# Reading the interface between a minibinder and a CBS domain protein

The target is a CBS domain-containing protein from Allobacillus. Its site combines a helix face, neighboring loops and some strand residues.

Target sequence: MFISGNSISAGGQARKNRGTKISSKEVFNMPMLKEVMTDTVIAADATDSLTETAKEMKNNDIGDLPVLEGNKLKGVVTDRDIVIRGLAEGKNPENTEVREIMTSKVISASPDTDVHEGVQQMESHQVKRLFIVENDNLQGVVTTGDLARNPQTKDIVDEVQSAIKEEK

Starting binder, 81 residues: PKWYQLVLPNLRSAEEAGRKIAAFLARVGVYIDARRIGEAIRRGDPESSYEDDGDLVIIKYRRVAPDSLMVTIYVIPPDEQ

Predicted complex (target, then binder):
């Protein structure tokens, strides 16, 4: 009995009373990215040809794709990359793998990141898609459009966009 | 023919994979019973085929990690069969 009382009073109660102004709505209603992400992700395999990759972009009406090796996110490729780094450099699109021309630096976030931080990251990096990654393993994707259309997150998107405009 | 490629991470079951693939297909206008897809995955079939509104739908499965699939889907209209 002597030891158990000390562990109960430690972190949670002290933090609750330290004067940090966190609204109860923000604490209880801020969704995490894993709660709103799409976890069926349209993707290219790193060994896909540029031709196969371009067909996937056409069929899904999208201009970029995550590039995977297994389930590991290795990069991102755009339709512009295929034109500029592939065709314009004389590469044969049927014999060139997408990993040869992809961008290896990918803007990503942890699944435990809240939506407010996720939207801030997307806006500051000027990306419409944020890949959700844990230990290099792709977990899902969020888009600004999906968040703006979702009643649970649209106010968060509006708030972040408004705050960025006011800081100019 | 149209084709799609998906990764499905962190799957807990073949049934979950079947539901997610069927949901994706529904968003692109293709309607296949999720249970039929899930059964093919549970059996370990390397591919399965279906018919939807005259189209031939071929789904190829590649396990890229113990709990993750990469799935390639072909939708082939009657005049290309």
């Amino acid at each position: 009995m002597f030891i158990s009382g000390n562990s109960i009073s430690a972190g949670g109660q002290a933090r609750k009373n330290r004067g940090t102004k966190i609204s109860s709505k923000e604490v209880f209603n801020m969704p995490m990215l894993k709660e709103v992400m799409t976890d069926t992700v349209i993707a290219a395999d790193a060994t896909d040809s540029l031709t196969e990759t371009a067909k996937e972009m056409k069929n899904n009406d999208i201009g970029d794709l995550p590039v995977l090796e297994g389930n590991k996110l290795k990069g991102v490729v755009t339709d512009r990359d295929i034109v500029i780094r592939g065709l314009a450099e004389g590469k044969n699109p049927e014999n060139t793998e997408v990993r040869e021309i992809m961008t290896s630096k990918v803007i990503s976030a942890s699944p435990d990141t809240d939506v407010h931080e996720g939207v801030q990251q997307m806006e500051s990096h000027q990306v419409k898609r944020l890949f959700i990654v844990e230990n290099d393993n792709l977990q899902g994707v969020v888009t600004t459009g999906d968040l703006a259309r979702n009643p649970q997150t649209k106010d968060i998107v509006d708030e972040v966009q408004s705050a960025i405009k006011e800081e100019k | 023919p149209k084709w799609y490629q998906l990764v499905l991470p962190n799957l807990r079951s073949a049934e979950e994979a079947g539901r997610k693939i069927a949901a994706f297909l529904a968003r692109v206008g293709v309607y296949i019973d999720a249970r039929r897809i899930g059964e093919a995955i549970r059996r370990g079939d390397p591919e399965s085929s279906y018919e939807d509104d005259g189209d031939l739908v071929i789904i190829k499965y590649r396990r890229v990690a113990p709990d993750s699939l990469m799935v390639t889907i072909y939708v082939i209209p009657p005049d290309e069969q």

All structures and binding effects here are predicted by computer rather than measured at the bench. Mutations are always in the binder. Each mutant is compared with the parent sequence, meaning the best design so far, and replaces it only by ranking higher.

## The first strand and its surroundings

At the start, the binder's first strand makes backbone hydrogen bonds with target Val41 and Ala43.

Mutant 1 combines tyrosine 4 to phenylalanine, arginine 62 to tryptophan and alanine 65 to methionine, and ranks far lower. In the parent, Tyr4 rests against target Asn59 and Asn60, while Arg62 forms a salt bridge with target Asp45. Losing that charge could matter, but the mutant cannot be placed reliably, so its contacts are unknown.

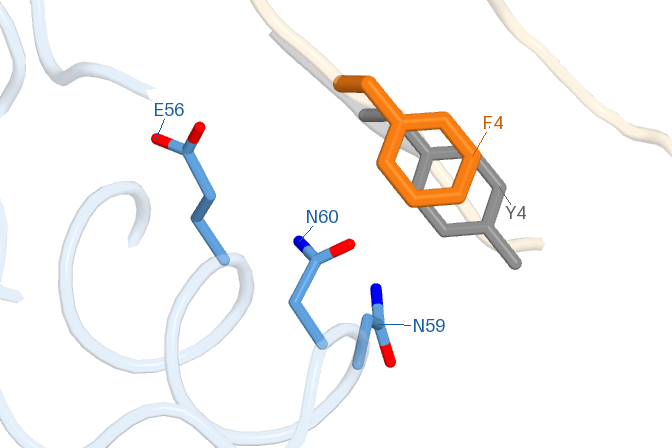
Tyrosine 4 to phenylalanine near target Glu56, Asn59 and Asn60, with the old side chain gray, the new one orange and target residues blue. Only one of the repeated predictions is pictured each time, with dashes for its possible hydrogen bonds; the text follows the consensus of the predictions, so the two can differ.

Lysine 2 to arginine, phenylalanine 24 to leucine and arginine 62 to glutamate together come out far behind in the prediction. The mutations shrink the side chain covering target Ile42 and put an acid where Arg62 pairs with target Asp45. Repulsion is plausible, though again no dependable complex emerges.

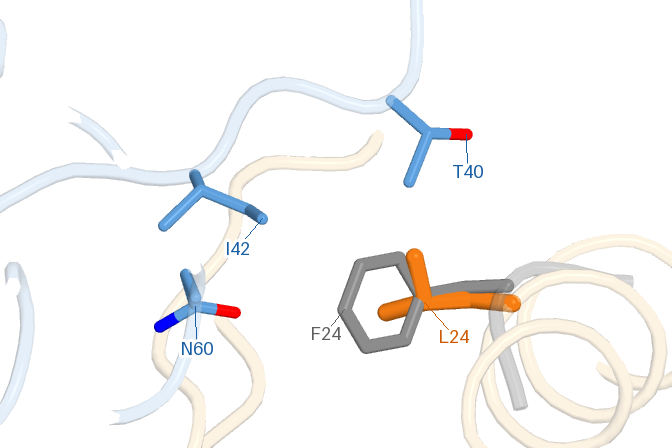
Phenylalanine 24 to leucine, with target Thr40, Ile42 and Asn60.

Pairing lysine 2 to histidine with glutamine 5 to phenylalanine is expected to reduce affinity sharply. The parent's Gln5 hydrogen-bonds to target Asp48 and the Ala43 backbone, which a phenyl ring cannot do. The mutant's binding mode is too uncertain to confirm this explanation.

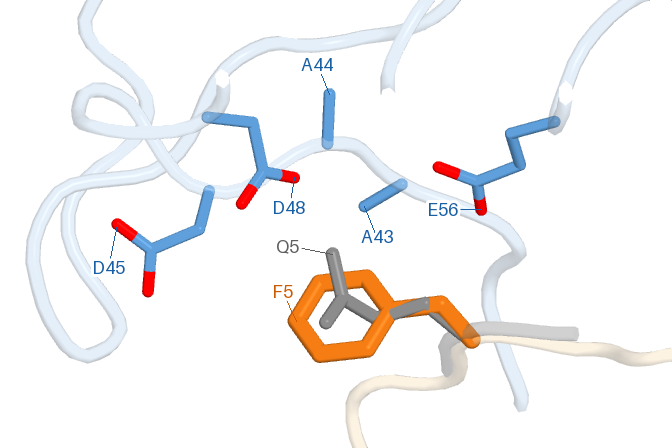
Glutamine 5 to phenylalanine, with target Ala43, Asp45, Asp48 and Glu56.

Leucine 6 to glycine with leucine 8 to phenylalanine ranks much lower. Binder Leu6 lies against target Thr40 and Ile42, whereas Leu8 only grazes Asp39 and Thr40. Glycine removes that Leu6 packing and may loosen the strand, but the model finds no convincing placement.

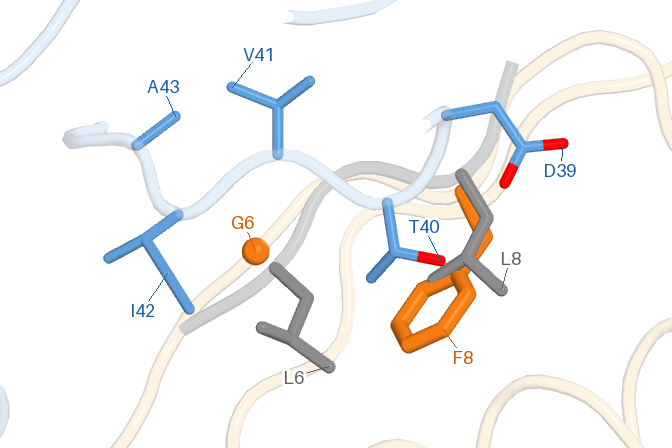
Leucine 6 to glycine and leucine 8 to phenylalanine, with target Asp39 through Ala43.

## Around target Asn71 and the strand pairing

The next mutant, alanine 65 to serine plus serine 68 to aspartate, falls far behind in the prediction. Binder position 65 stays at the fringe of target Asn71, while Asp68 turns a glancing contact with it into packing and a hydrogen bond. Binder Met70 loses touch with target Leu68. These changes do not readily explain so large a drop.

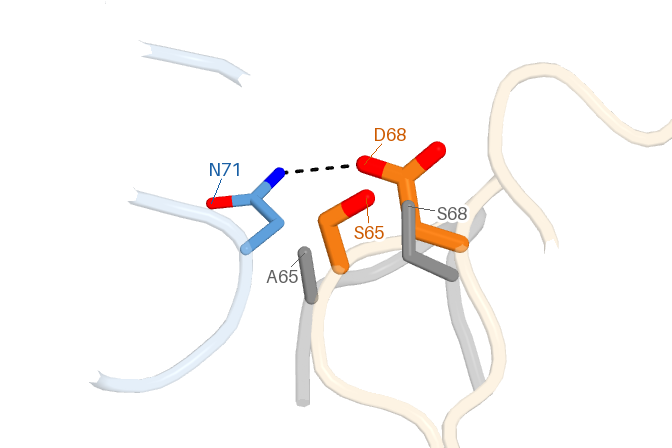
Serine 68 to aspartate and alanine 65 to serine, with target Asn71.

Valine 7 to isoleucine with leucine 8 to valine ranks higher and becomes the parent sequence. Binder Ile7 keeps the backbone bond to target Val41 and the packing against Val41 and Leu68, and now reaches Asn71. Binder Val8 settles against target Thr40, which also gains a hydrogen bond from binder Arg27. Both new side chains are beta-branched and suit a strand, so a snugger fit may outweigh contacts lost at binder Lys2 and Trp3.

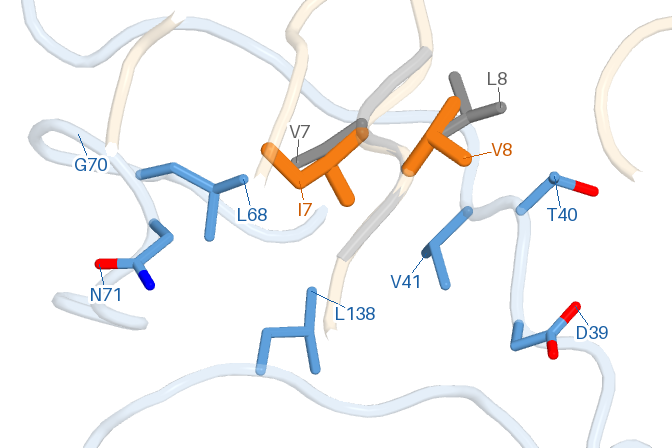
Valine 7 to isoleucine and leucine 8 to valine, with target Thr40, Val41, Leu68 and Asn71.

## The helix face and the central strand

Changing tryptophan 3 to tyrosine and alanine 65 to tyrosine is expected to reduce affinity greatly. Binder Trp3 spans target Lys55, Glu56 and Asn59; the smaller ring packs only against Glu56, though its backbone bonds to Asn59. Binder Tyr65 hardly meets target Asn71, and the new Val8 and Arg27 contacts with target Thr40 disappear. Reduced packing may be responsible.

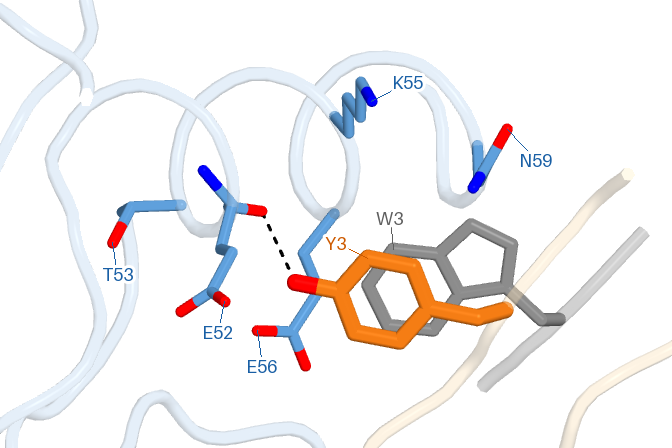
Tryptophan 3 to tyrosine, with target Lys55, Glu56 and Asn59.

Glutamine 5 to arginine, isoleucine 7 to tyrosine and serine 68 to threonine come out ahead in the prediction, and all are carried forward. Binder Arg5 replaces a hydrogen bond to target Asp48 with a salt bridge. Binder Tyr7 lies against target Ala43 and Leu68, and both positions keep their backbone pairing. Binder Thr68 still touches target Asn71 but lacks the hydrogen bond Ser68 makes in this parent. Charge pairing and a broader ring are plausible benefits, though neither is isolated.

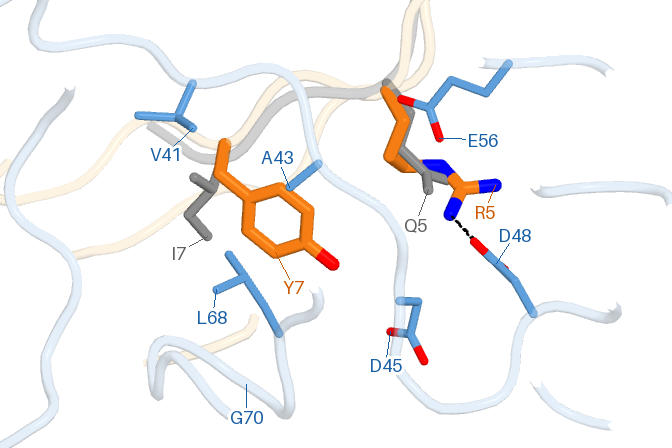
Isoleucine 7 to tyrosine and glutamine 5 to arginine, with target Val41, Ala43, Asp48 and Leu68.

Tryptophan 3 to arginine with valine 8 to leucine is expected to enhance affinity, giving a new parent sequence. Where tryptophan simply lies on the helix, binder Arg3 forms salt bridges with target Asp48, Glu52 and Glu56, plus a backbone hydrogen bond to Asn59. The restored Leu8 contacts target Thr40 just as valine does. That suggests the gain comes from matching a long, positive side chain to an acidic cluster.

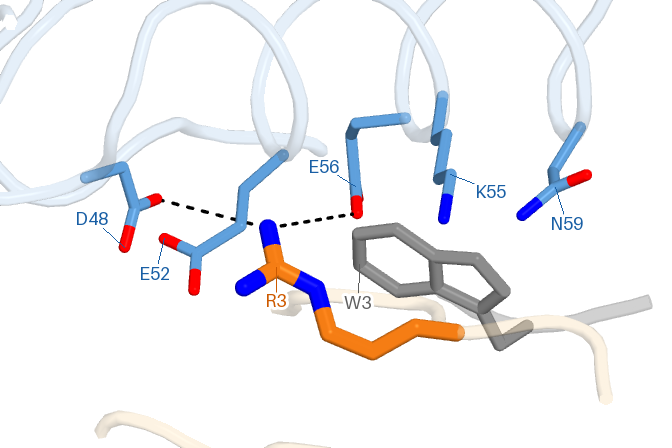
Tryptophan 3 to arginine, with target Asp48, Glu52, Glu56 and Asn59.

With lysine 2 to glutamate and methionine 70 to arginine, the design ranks far lower. Binder Glu2 loosens the contact with target Asn59 and adds negative charge near an acidic face. Binder Arg70 trades packing against target Leu68 for a salt bridge to Asp45, and binder Arg5 loses its backbone bond to target Ala43. The new ion pair apparently cannot compensate.

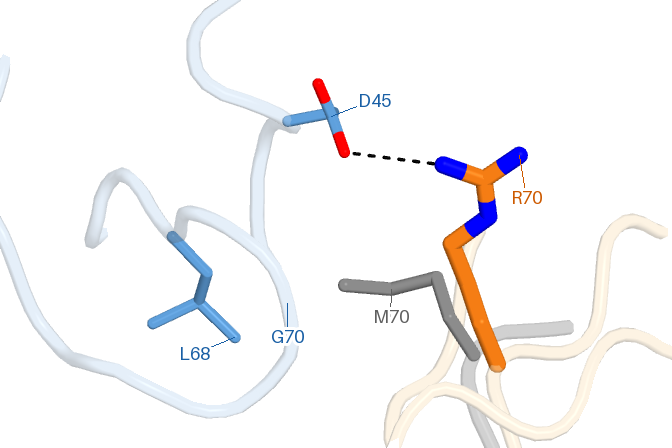
Methionine 70 to arginine, with target Asp45, Leu68 and Gly70.

## Around target Asp39 and Thr40

Lysine 2 to leucine plus lysine 20 to isoleucine brings a large predicted loss of affinity. Binder Leu2 only brushes target Asn59. Binder Ile20 gives up the salt bridge with target Asp39 and leans on Thr40, while binder Leu8 loses its own contact there. Removing positive charges probably suits this acidic site poorly.

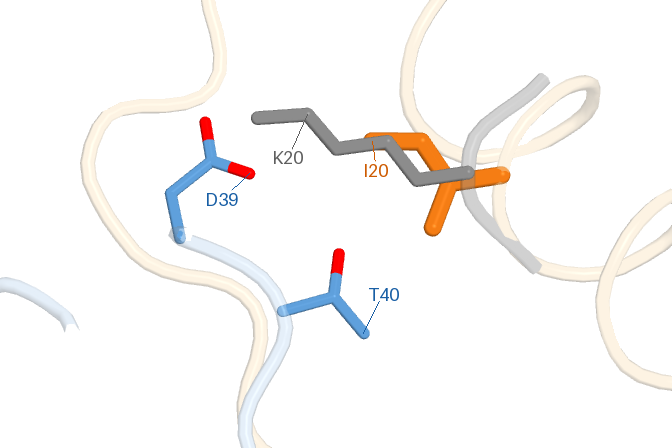
Lysine 20 to isoleucine, with target Asp39 and Thr40.

A mutant carrying leucine 8 to glutamate and asparagine 10 to leucine comes out well behind in the prediction. Binder Glu8 swaps packing against target Thr40 for a hydrogen bond, bringing an acid near Asp39. Binder Leu10 cannot keep asparagine's hydrogen bond to target Gln139, and binder Tyr7 loses contacts with target Val41 and Asn71. Either mutation could be unsettling this end of the strand.

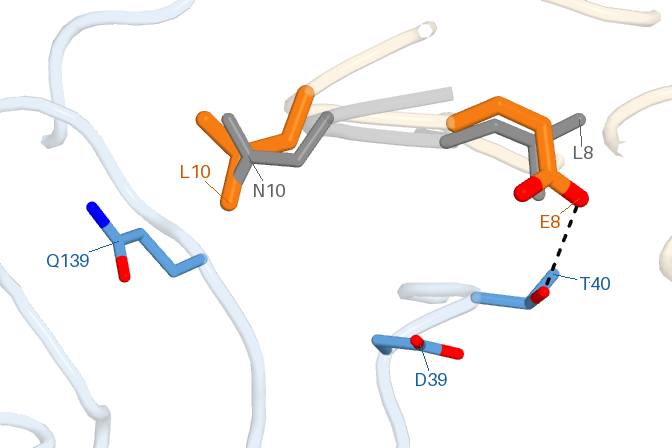
Leucine 8 to glutamate and asparagine 10 to leucine, with target Asp39, Thr40 and Gln139.

## The acidic cluster and the ends of the first strand

Arginine 5 to proline with alanine 65 to valine ranks far lower. Binder Pro5 retains a backbone bond to target Ala43 and touches Glu56, but loses the Asp48 salt bridge and the hydrogen bond to Glu56. Proline has neither a charge nor a backbone NH, which may explain the drop. Binder Val65, like alanine, scarcely reaches target Asn71.

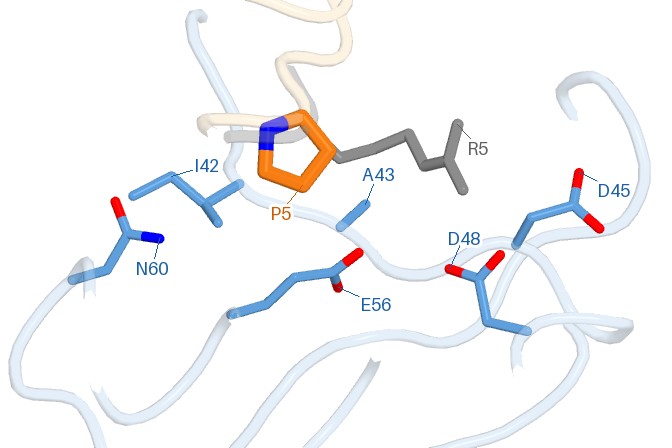
Arginine 5 to proline, with target Ala43, Asp48 and Glu56.

Combining lysine 2 to aspartate, arginine 3 to glutamine and leucine 8 to proline is expected to reduce affinity substantially. This removes the charge facing target Asp48, Glu52 and Glu56, adds an acid next door and puts proline in the pairing strand. Any of these could hurt, and there is no trustworthy complex to inspect.

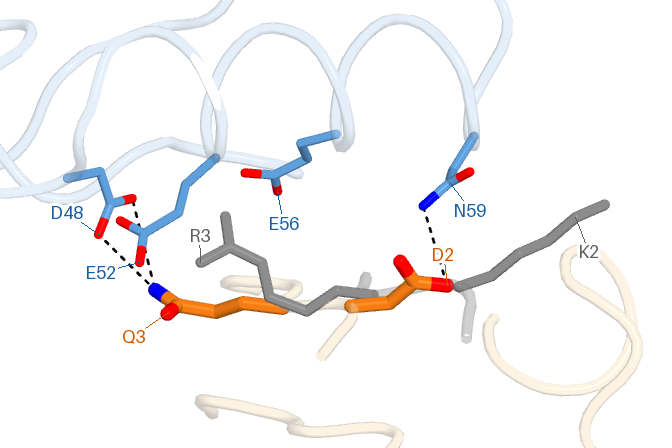
Arginine 3 to glutamine and lysine 2 to aspartate, with target Asp48, Glu52, Glu56 and Asn59.

Arginine 3 to histidine, leucine 8 to alanine and lysine 20 to leucine leave the design far behind in the prediction. Binder His3, shorter and mostly neutral, keeps the backbone bond to target Asn59 but none of the salt bridges. Binder Ala8 barely reaches target Thr40, and binder Leu20 contacts Thr40 in place of pairing with Asp39. Lost charge pairing is a likely contributor.

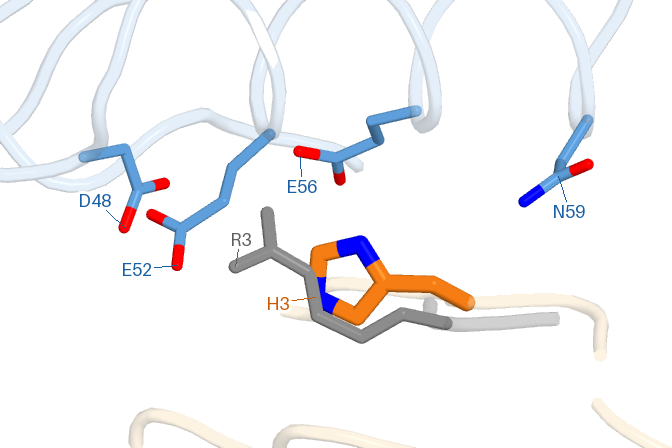
Arginine 3 to histidine, with target Asp48, Glu52, Glu56 and Asn59.

Arginine 3 to histidine, now with leucine 8 to lysine and lysine 20 to arginine, also ranks much lower. Binder Arg20 preserves the salt bridge to target Asp39, and Lys8 leaves Thr40 to join it. Yet binder His3 again misses the acidic cluster, and Tyr7 loses target Leu138. Extra charge at Asp39 seems unable to offset these losses.

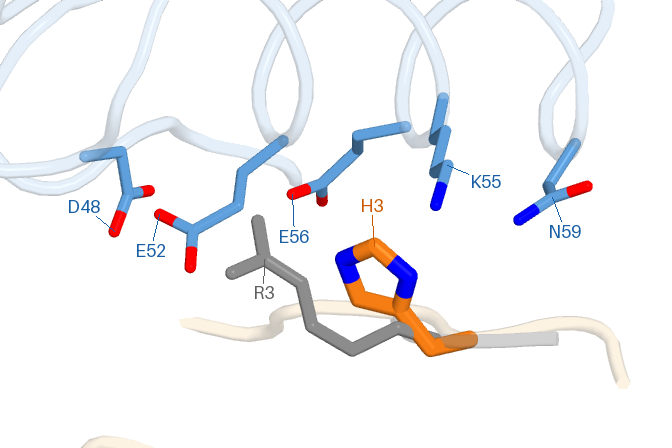
Arginine 3 to histidine, with target Asp48, Glu52, Lys55, Glu56 and Asn59.

Arginine 5 to lysine, asparagine 10 to tyrosine and phenylalanine 24 to methionine are expected to reduce affinity markedly. Binder Lys5 still pairs with target Asp48 and adds Asp45, but binder Arg3 loses target Glu56. Binder Tyr10 touches target Gln139 while shifting its hydrogen bond to Asn137, and binder Met24 abandons target Ile42. With the charge preserved, lost packing or altered geometry may be the cost.

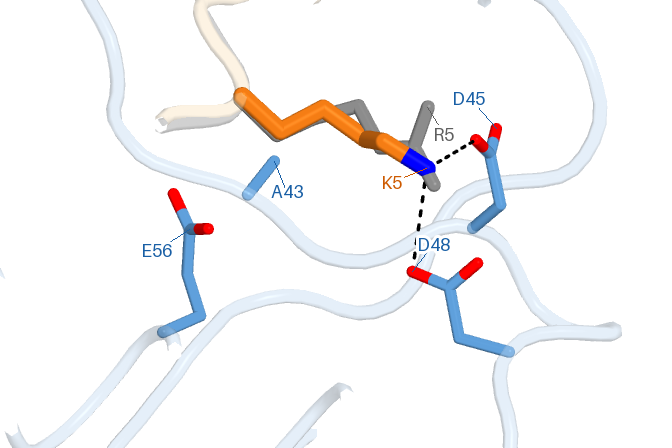
Arginine 5 to lysine, with target Ala43, Asp45, Asp48 and Glu56.

## The whole interface

The best design is mutant 9, which ranks far above the start and has a confidently predicted interface. Its net mutations are tryptophan 3 to arginine, glutamine 5 to arginine, valine 7 to tyrosine and serine 68 to threonine.

Final sequence: PKRYRLYLPNLRSAEEAGRKIAAFLARVGVYIDARRIGEAIRRGDPESSYEDDGDLVIIKYRRVAPDTLMVTIYVIPPDEQ

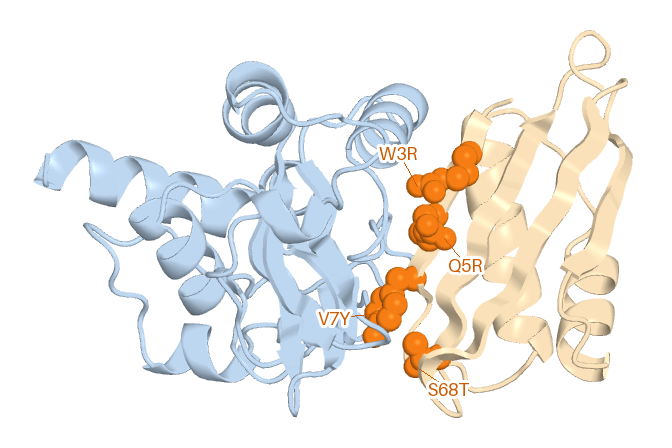
The final complex, with the target pale blue, the binder pale orange and side chains that differ from the start as orange spheres.

The predictions favor a binder strand that pairs with target Val41 and Ala43 through positions 7 and 5. Arginines at binder positions 3 and 5 suit the cluster of target Asp48, Glu52 and Glu56, while binder Lys20 and Arg62 meet target Asp39 and Asp45. Binder Tyr7 packs against target Val41, Leu68, Asn71 and Leu138, and hydrogen-bonds to the backbone of Asn71 and Leu138.

Around these, the favored designs keep hydrophobic side chains: Leu6 and leucine or valine at position 8 against target Thr40, Phe24 against target Ile42, and Met70 near target Leu68. They also retain binder Lys2 and Tyr4 by target Asn59, and Asn10 as a polar partner for target Gln139.

The predictions disfavor acids facing this site, proline or glycine in the pairing strand, and new polar contacts made at the expense of packing. Since every mutant carries several mutations, these preferences are inferences from combinations.